# Fitting a nanobody to a bacterial aspartyl protease

How does a binder cover a surface where charged groups sit beside nonpolar ones? This site on a bacterial aspartyl protease mixes glutamate, aspartate and arginine with proline, alanine and leucine, and any polar group buried there gives up its contact with water.

Target sequence: MGTFFVEALLAAPERPERRQPIELLVDSGSTYTWVGAALLRALSVAPTERRRVVTIDGQVAERDAAEVLITLDGRTLHTVCLFGDAGDLDVLGAYTLEGFGLAVDPVQRKLIPALQYGAATA

Starting nanobody sequence: EVQLVESGGGLVQPGGSLTLSCAASGSISSIRTMAWYRQAPGKKRELVAGILSSGNANYMDSVKGRFTISRDNAKNSVYLQMNSLRAEDTAVYYCTAYARDESTGENPLYWGQGTLVTVSS

The predicted pose of the binder on its target:
């Protein structure tokens, strides 16, 4: 039991009305959300940085990254999104889940509210 | 190569109905999402409705309750049933598909050429 898809709307921050429906594979083991570069380019999302990541096969790679708008269950937030190469999956990652205050329920195959801890150490 | 062909646009009176259809053809392995966008003169192109491979649909607020999106996965087709049409629904409607291109392994966003819907009294 493990993987499931969720529905999201994806947009460039500069064009929030051009929202694209997308299925994202929920993977809390992925630090970042990933979306194929071809789609991001079609939405006019320009890369703003590069990040080092560990790919599914354990290799270290660099990928372009940018901020996008993502809508989950009617809520819209900004999130960092990596540009996926051919063969990379469209994935909803842990950073985005934590920003939304969501956790994964793998039995019910859904996202559920999560308690987020504030680090108020003096 | 994937091609999207829209049909069903035309002139209709306020309160009337139209059904838009769009078929994807070509070397298609999987279509994740299909959607309808529209662009009225002088306005930005906007999402009208989207439908996922699961059949789950979403709509812009101004069309909820009047428009219904559906898809036929066996035919790689998406439909937009438009009821209770208003003058502000006048626009060119574009079909889109987010699908795997087998030749590159990428998932591009494909666009149709658009079909004009005119709602006027």
């Amino acid at each position: 039991m493990g993987t499931f898809f969720v529905e999201a709307l994806l947009a460039a921050p500069e064009r929030p009305e051009r929202r694209q429906p997308i299925e994202l594979l929920v993977d809390s083991g992925s630090t970042y959300t990933w979306v194929g570069a071809a789609l991001l380019r079609a939405l006019s999302v320009a890369p703003t940085e590069r990040r080092r990541v560990v790919t599914i096969d354990g290799q270290v790679a660099e990928r372009d990254a940018a901020e996008v708008l993502i809508t989950l269950d009617g809520r819209t937030l900004h999130t960092v999104c990596l540009f996926g190469d051919a063969g990379d999956l469209d994935v909803l990652g842990a950073y985005t889940l934590e920003g939304f205050g969501l956790a994964v329920d793998p039995v019910q195959r859904k996202l559920i509210p999560a308690l987020q801890y504030g680090a108020a150490t003096a | 190569e994937v091609q999207l062909v829209e049909s069903g646009g035309g002139l209709v009176q306020p309160g009337g109905s139209l059904t838009l259809s769009c078929a994807a053809s070509g070397s298609i392995s999987s279509i994740r999402t299909m959607a309808w966008y529209r662009q009225a003169p002088g306005k930005k192109r906007e999402l009208v409705a989207g439908i996922l491979s699961s059949g789950n649909a979403n709509y812009m607020d101004s069309v909820k309750g009047r428009f219904t999106i559906s898809r036929d996965n066996a035919k790689n087709s998406v439909y937009l049933q438009m009821n209770s049409l208003r003058a502000e629904d006048t626009a060119v409607y574009y079909c889109t598909a987010y699908a795997r291109d087998e030749s590159t392994g990428e998932n591009p966003l494909y666009w149709g050429q658009g079909t004009l819907v005119t709602v006027s009294s």

All structures and binding outcomes here come from computation, and none is measured. Residues are numbered sequentially along each chain, without an antibody numbering scheme. Every edit is to the binder, and each design is made from, and ranked against, the best design so far.

## Contacts along the target's strands and helix

What happens to predicted affinity on changing leucine 52 to arginine and leucine 109 to valine? Leu52, in CDR2, rests against the target's Glu7 and Glu23, and Leu109, in CDR3, against its Gln20 and Leu39.

Predicted affinity falls sharply, and no reliable pose emerges. Arginine might seem suited to the glutamates, but with valine also shortening a packing side chain, neither edit can be judged alone.

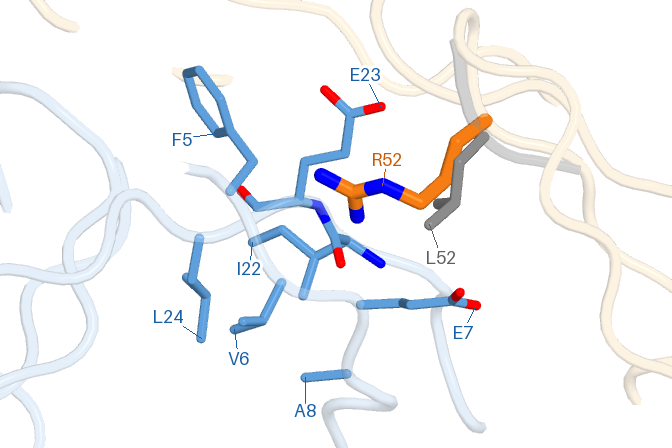
Leucine 52 to arginine is overlaid on the earlier pose, with the old side chain gray, the new one orange, and target residues, including Glu7 and Glu23, blue. In every panel, a dashed line is a polar contact in that particular model; only those that persist from model to model count as bonds in the text.

Which way does predicted affinity move with leucine 109 to glutamine alone, at that same contact with the target's Gln20 and Leu39?

Steeply downward, by prediction, and the binder cannot be placed with confidence. A polar amide probably makes a poor partner for the target's Leu39.

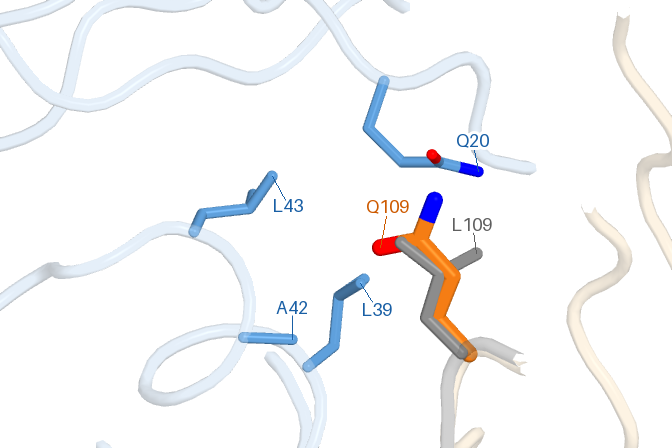
Leucine 109 to glutamine is overlaid on the earlier pose near target Gln20, Leu39, Ala42 and Leu43.

After threonine 33 to tyrosine and serine 53 to asparagine, is the nanobody predicted to hold the target more or less avidly? Thr33, in CDR1, touches the target's Pro21 and hydrogen bonds to its backbone, while Ser53, in CDR2, hydrogen bonds to target Glu23.

Far less avidly, the prediction suggests, with no dependable pose. Larger side chains may not fit so close to the strand, though either edit could be responsible.

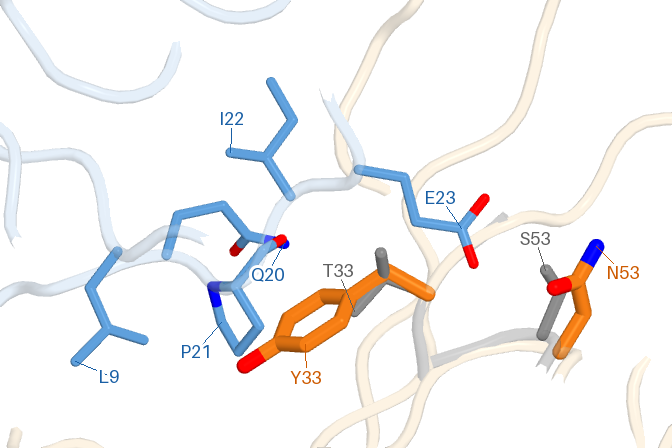
Threonine 33 to tyrosine and serine 53 to asparagine are overlaid on the earlier pose beside target Pro21 and Glu23.

## CDR3 and the target's loops

Does tyrosine 98 to aspartate leave predicted binding better or worse? Tyr98, in CDR3, lies against the target's Ile22, Leu39 and Asp90 and hydrogen bonds to the last.

Predicted binding is far better, and this becomes the best design so far. The local contacts do not explain it, since Asp98 sits near the like charge of target Asp90. The pose shifts, however: in the binder's framework, Glu46 gains a salt bridge to target Arg18, and Tyr37 reaches target Ala42, while some contacts with target Glu17, Arg19 and Pro21 go. Removing the ring may let the whole binder settle more favorably.

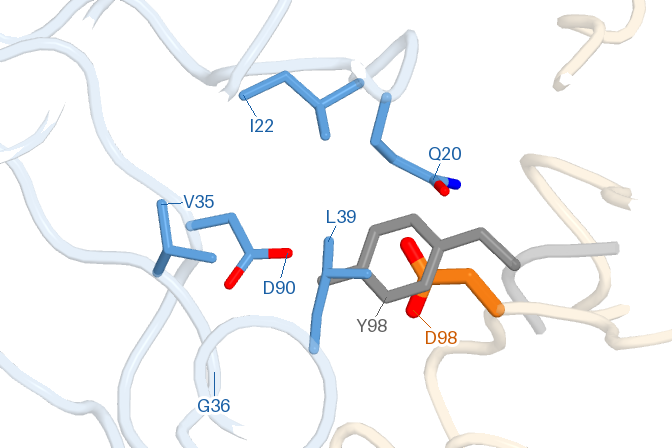
Tyrosine 98 to aspartate is shown among target Gln20, Ile22, Leu39 and Asp90.

## CDR1 and CDR2 over the strands

How does predicted affinity respond to threonine 33 to lysine? In the shifted pose, Thr33 still touches the target's Pro21.

It drops heavily, and the binder's placement becomes uncertain. As with tyrosine, a large side chain may crowd a space that suits threonine.

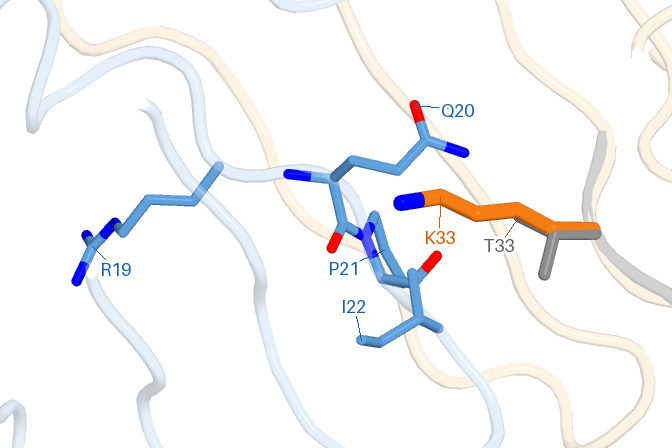
Threonine 33 to lysine is overlaid on the earlier pose beside target Gln20, Pro21 and Ile22.

In which direction do asparagine 56 to valine and asparagine 58 to tryptophan, both in CDR2, shift modelled affinity? Asn56 hydrogen bonds to target Glu7, while Asn58 touches target Leu9 and Pro21 and hydrogen bonds to the backbone of target Arg19.

Far downward in the computed ranking, with no trustworthy pose. Valine's side chain cannot hydrogen bond and tryptophan needs much more room, so either may be costly.

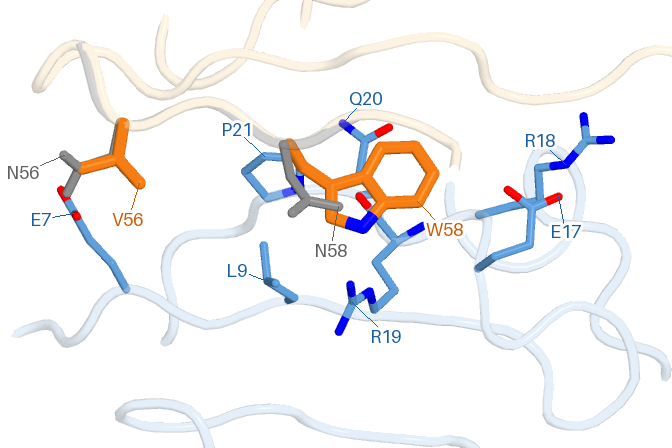
Asparagine 56 to valine and asparagine 58 to tryptophan are overlaid on the earlier pose near target Glu7, Leu9, Arg19 and Pro21.

## CDR3 beside the helix

With leucine 109 to phenylalanine, is the target expected to be held more or less avidly? Leu109 now lies against Ala38 and Leu39 of the target's helix.

Apparently neither: predicted binding is about the same, so leucine stays. Phe109 keeps both contacts and adds target Ala42, but a backbone hydrogen bond between binder Gly105 and target Gly87 is lost. This nonpolar patch seems to tolerate a ring.

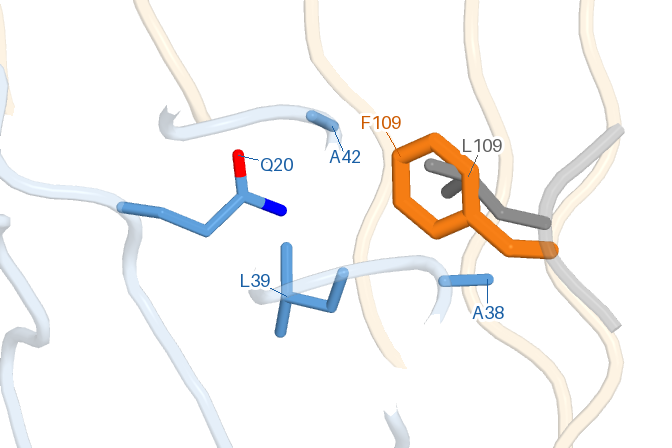
Leucine 109 to phenylalanine is shown with target Ala38, Leu39 and Ala42.

Is predicted binding better or worse with arginine 100 to tyrosine and leucine 109 to glutamine? Arg100, in CDR3, only grazes target Gly87, Asp88 and Leu89, while Leu109 rests on the helix.

Much worse, as modelled, and no convincing pose appears. Glutamine 109 fares badly alone in the starting design and may suffice to explain this, leaving the tyrosine's effect unknown.

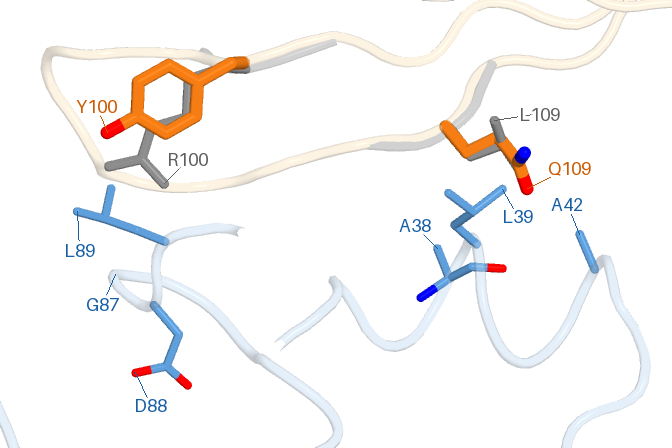
Arginine 100 to tyrosine and leucine 109 to glutamine are overlaid on the earlier pose near target Ala38, Leu39, Gly87 and Leu89.

## The strand glutamates and the helix edge

What do leucine 52 to phenylalanine and serine 103 to arginine do to predicted affinity? Leu52 now touches target Glu7, Pro21 and Ile22, while Ser103, in CDR3, has no lasting target contact.

Predicted affinity rises, and both edits join Asp98 in the best design so far. Phe52 covers target Glu7, Pro21 and Glu23, whereas Arg103 finds no steady partner. The pose shifts, adding contacts from binder Thr33 to target Gln20 and Glu23 and from binder Ala35 to target Pro21, but giving up the salt bridge to target Arg18 and Tyr37's contact with target Ala42. Broader packing by the ring could help, as could positive charge near an acidic surface; this design does not separate them.

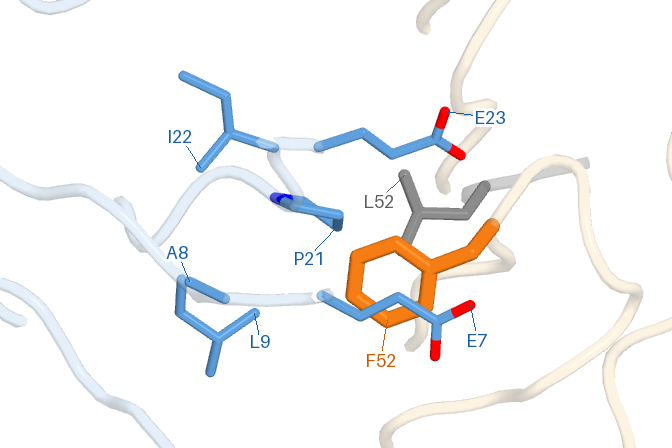
Leucine 52 to phenylalanine is shown with target Glu7, Pro21, Ile22 and Glu23.

Which way does glutamate 106 to tyrosine move computed affinity? Glu106, in CDR3, touches target Ala38 and Ala86 and forms a salt bridge with target Arg41.

Sharply downward, by prediction. Tyr106 keeps only the Ala86 contact, and elsewhere the binder gains a hydrogen bond to target Glu23 but loses contacts with target Arg19 and Pro21. The missing charge pair is a likely cause.

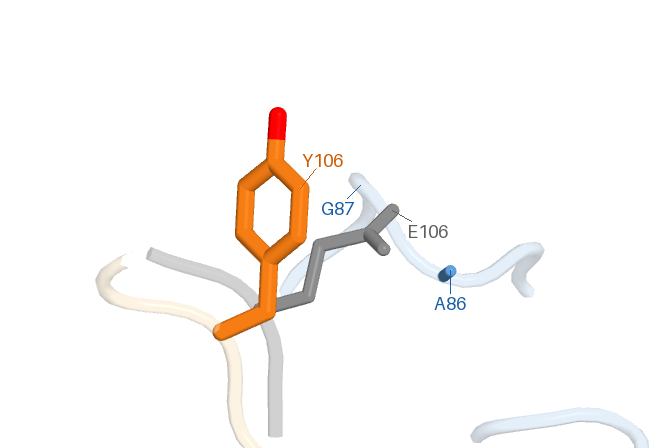
Glutamate 106 to tyrosine is shown near target Ala86 and Gly87, with the old binder overlaid on the new pose.

After arginine 32 to tyrosine and phenylalanine 52 to histidine, is modelled binding more or less avid? Arg32, in CDR1, forms a salt bridge with target Asp90, and Phe52 covers target Glu7, Pro21 and Glu23.

It is expected to be far less avid, and the pose is unresolved. The lost positive charge, the smaller and more polar ring at 52, or both may be responsible.

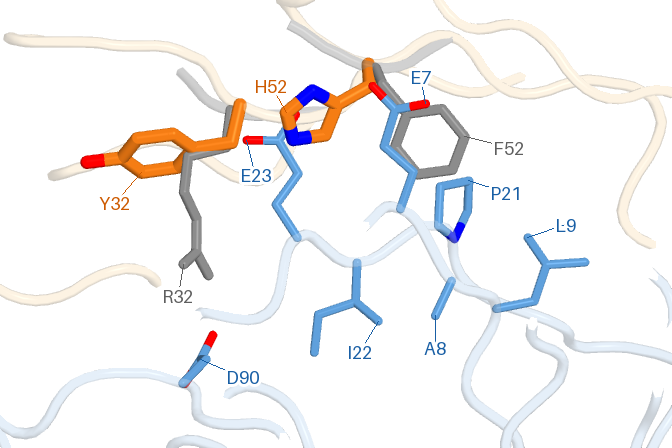
Arginine 32 to tyrosine and phenylalanine 52 to histidine are overlaid on the earlier pose near target Glu7, Pro21, Glu23 and Asp90.

## Between the helix and the acidic loop

With glycine 105 to tyrosine and glutamate 106 to tryptophan, does predicted binding improve or worsen? Gly105, in CDR3, brushes target Ala86 and Gly87, while Glu106 pairs with target Arg41.

Predicted binding is far worse. Tyr105 skims target Gly87 and Leu89, and Trp106 rests on target Ala86 and Gly87. The pose shifts, and binder Thr33 loses its hydrogen bonds. The salt bridge is again missing, which may matter, though replacing glycine could also strain the loop.

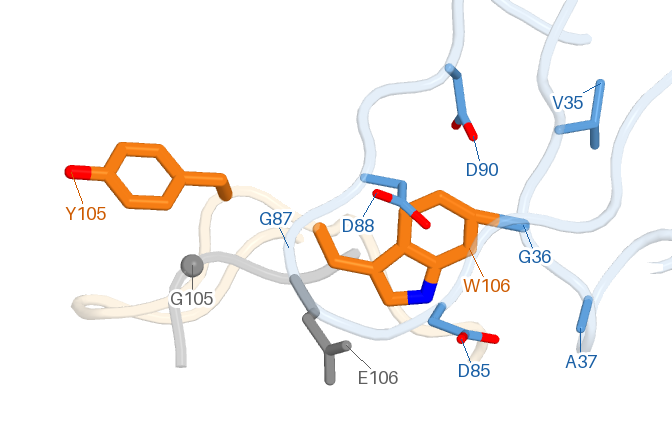
Glycine 105 to tyrosine and glutamate 106 to tryptophan are shown near target Asp85, Gly87 and Asp88, with the old binder overlaid on the new pose.

How does predicted affinity change with arginine 32 to lysine and threonine 96 to histidine? Arg32 pairs with target Asp90, and Thr96, in CDR3, just reaches target Gln20.

It falls a long way. In a shifted pose, Lys32 lies on target Phe5 and Glu23 without the salt bridge, His96 grazes target Gln20 and Leu39, and Thr33 again loses its hydrogen bonds. Positive charge alone may not replace arginine's geometry, but histidine could equally be the cause.

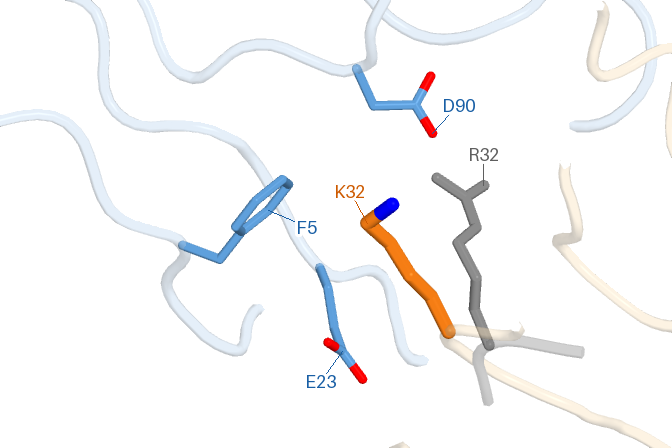
Arginine 32 to lysine is shown with target Phe5, Glu23 and Asp90.

In which direction does leucine 109 to lysine take modelled affinity? In the best design so far, Leu109 leans on target Gln20.

Strongly downward in the prediction, with no credible pose. Like glutamine, lysine brings a polar tip to a position that seems to prefer hydrocarbon.

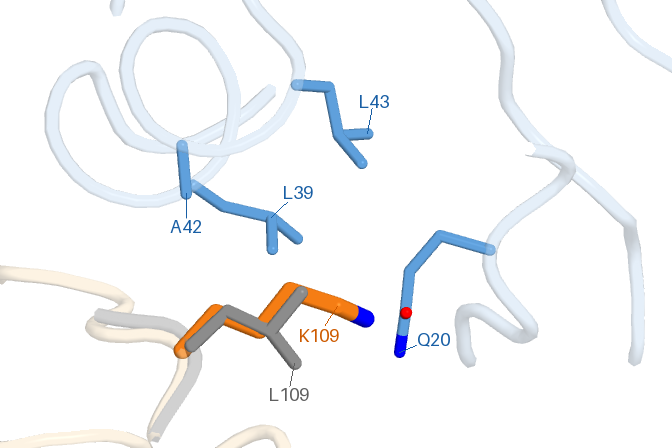
Leucine 109 to lysine is overlaid on the earlier pose near target Gln20, Leu39, Ala42 and Leu43.

Is predicted binding more or less avid after aspartate 98 to glutamine? Asp98 now makes only glancing contact with target Gln20 and Leu39.

Less avid, as computed. Gln98 brushes target Leu39 and Asp90, and binder Tyr37 loses its hydrogen bond to the backbone of target Arg19. The faint contacts at 98 do not explain the preference for aspartate.

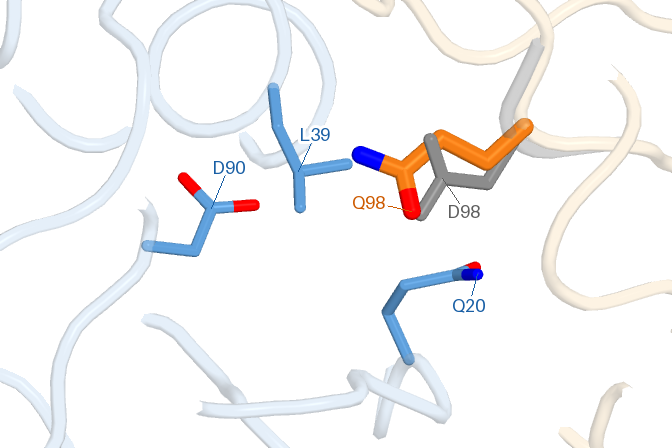
Aspartate 98 to glutamine is shown with target Gln20, Leu39 and Asp90.

## The whole interface

Which design ranks highest? It carries tyrosine 98 to aspartate, leucine 52 to phenylalanine and serine 103 to arginine. Its interface is modelled with confidence, and its predicted binding is far better than the starting design's.

Its sequence: EVQLVESGGGLVQPGGSLTLSCAASGSISSIRTMAWYRQAPGKKRELVAGIFSSGNANYMDSVKGRFTISRDNAKNSVYLQMNSLRAEDTAVYYCTADARDERTGENPLYWGQGTLVTVSS

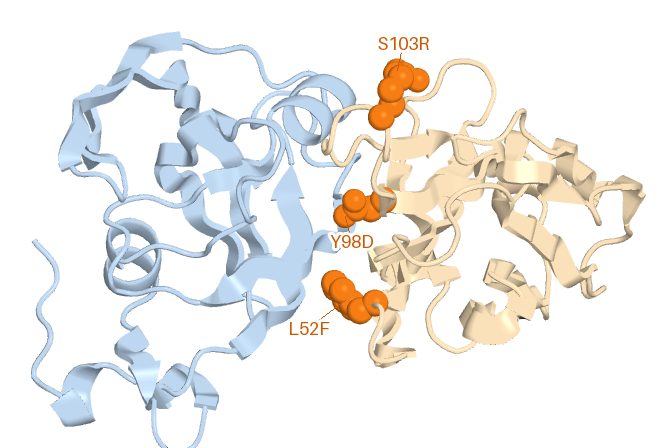
The final complex shows the target in pale blue and the binder in pale orange, with side chains that differ from the start as orange spheres.

What does this target want from a binder? Along the strands, the predictions favor compact hydrogen bonding side chains: Thr33 for target Gln20 and Pro21, Ser53 for target Glu23, and Ser54 and Asn56 for target Glu7. The binder's Ala35, Leu47 and Phe52 supply nonpolar packing around target Pro21, and its Tyr37 hydrogen bonds to target Arg19 and Gln20.

Elsewhere they favor opposite charges, with Arg32 facing target Asp90 and Glu106 facing target Arg41, and a nonpolar leucine or phenylalanine at binder position 109. Aspartate is preferred to tyrosine or glutamine at 98, while Phe52 and Arg103 are supported only as a pair.

The predictions argue against large side chains at binder position 33, polar or charged ones at 109, and aromatic replacements for Glu106. The cautions against changing positions 32, 53, 56 and 58 are less certain, because they rest on paired edits.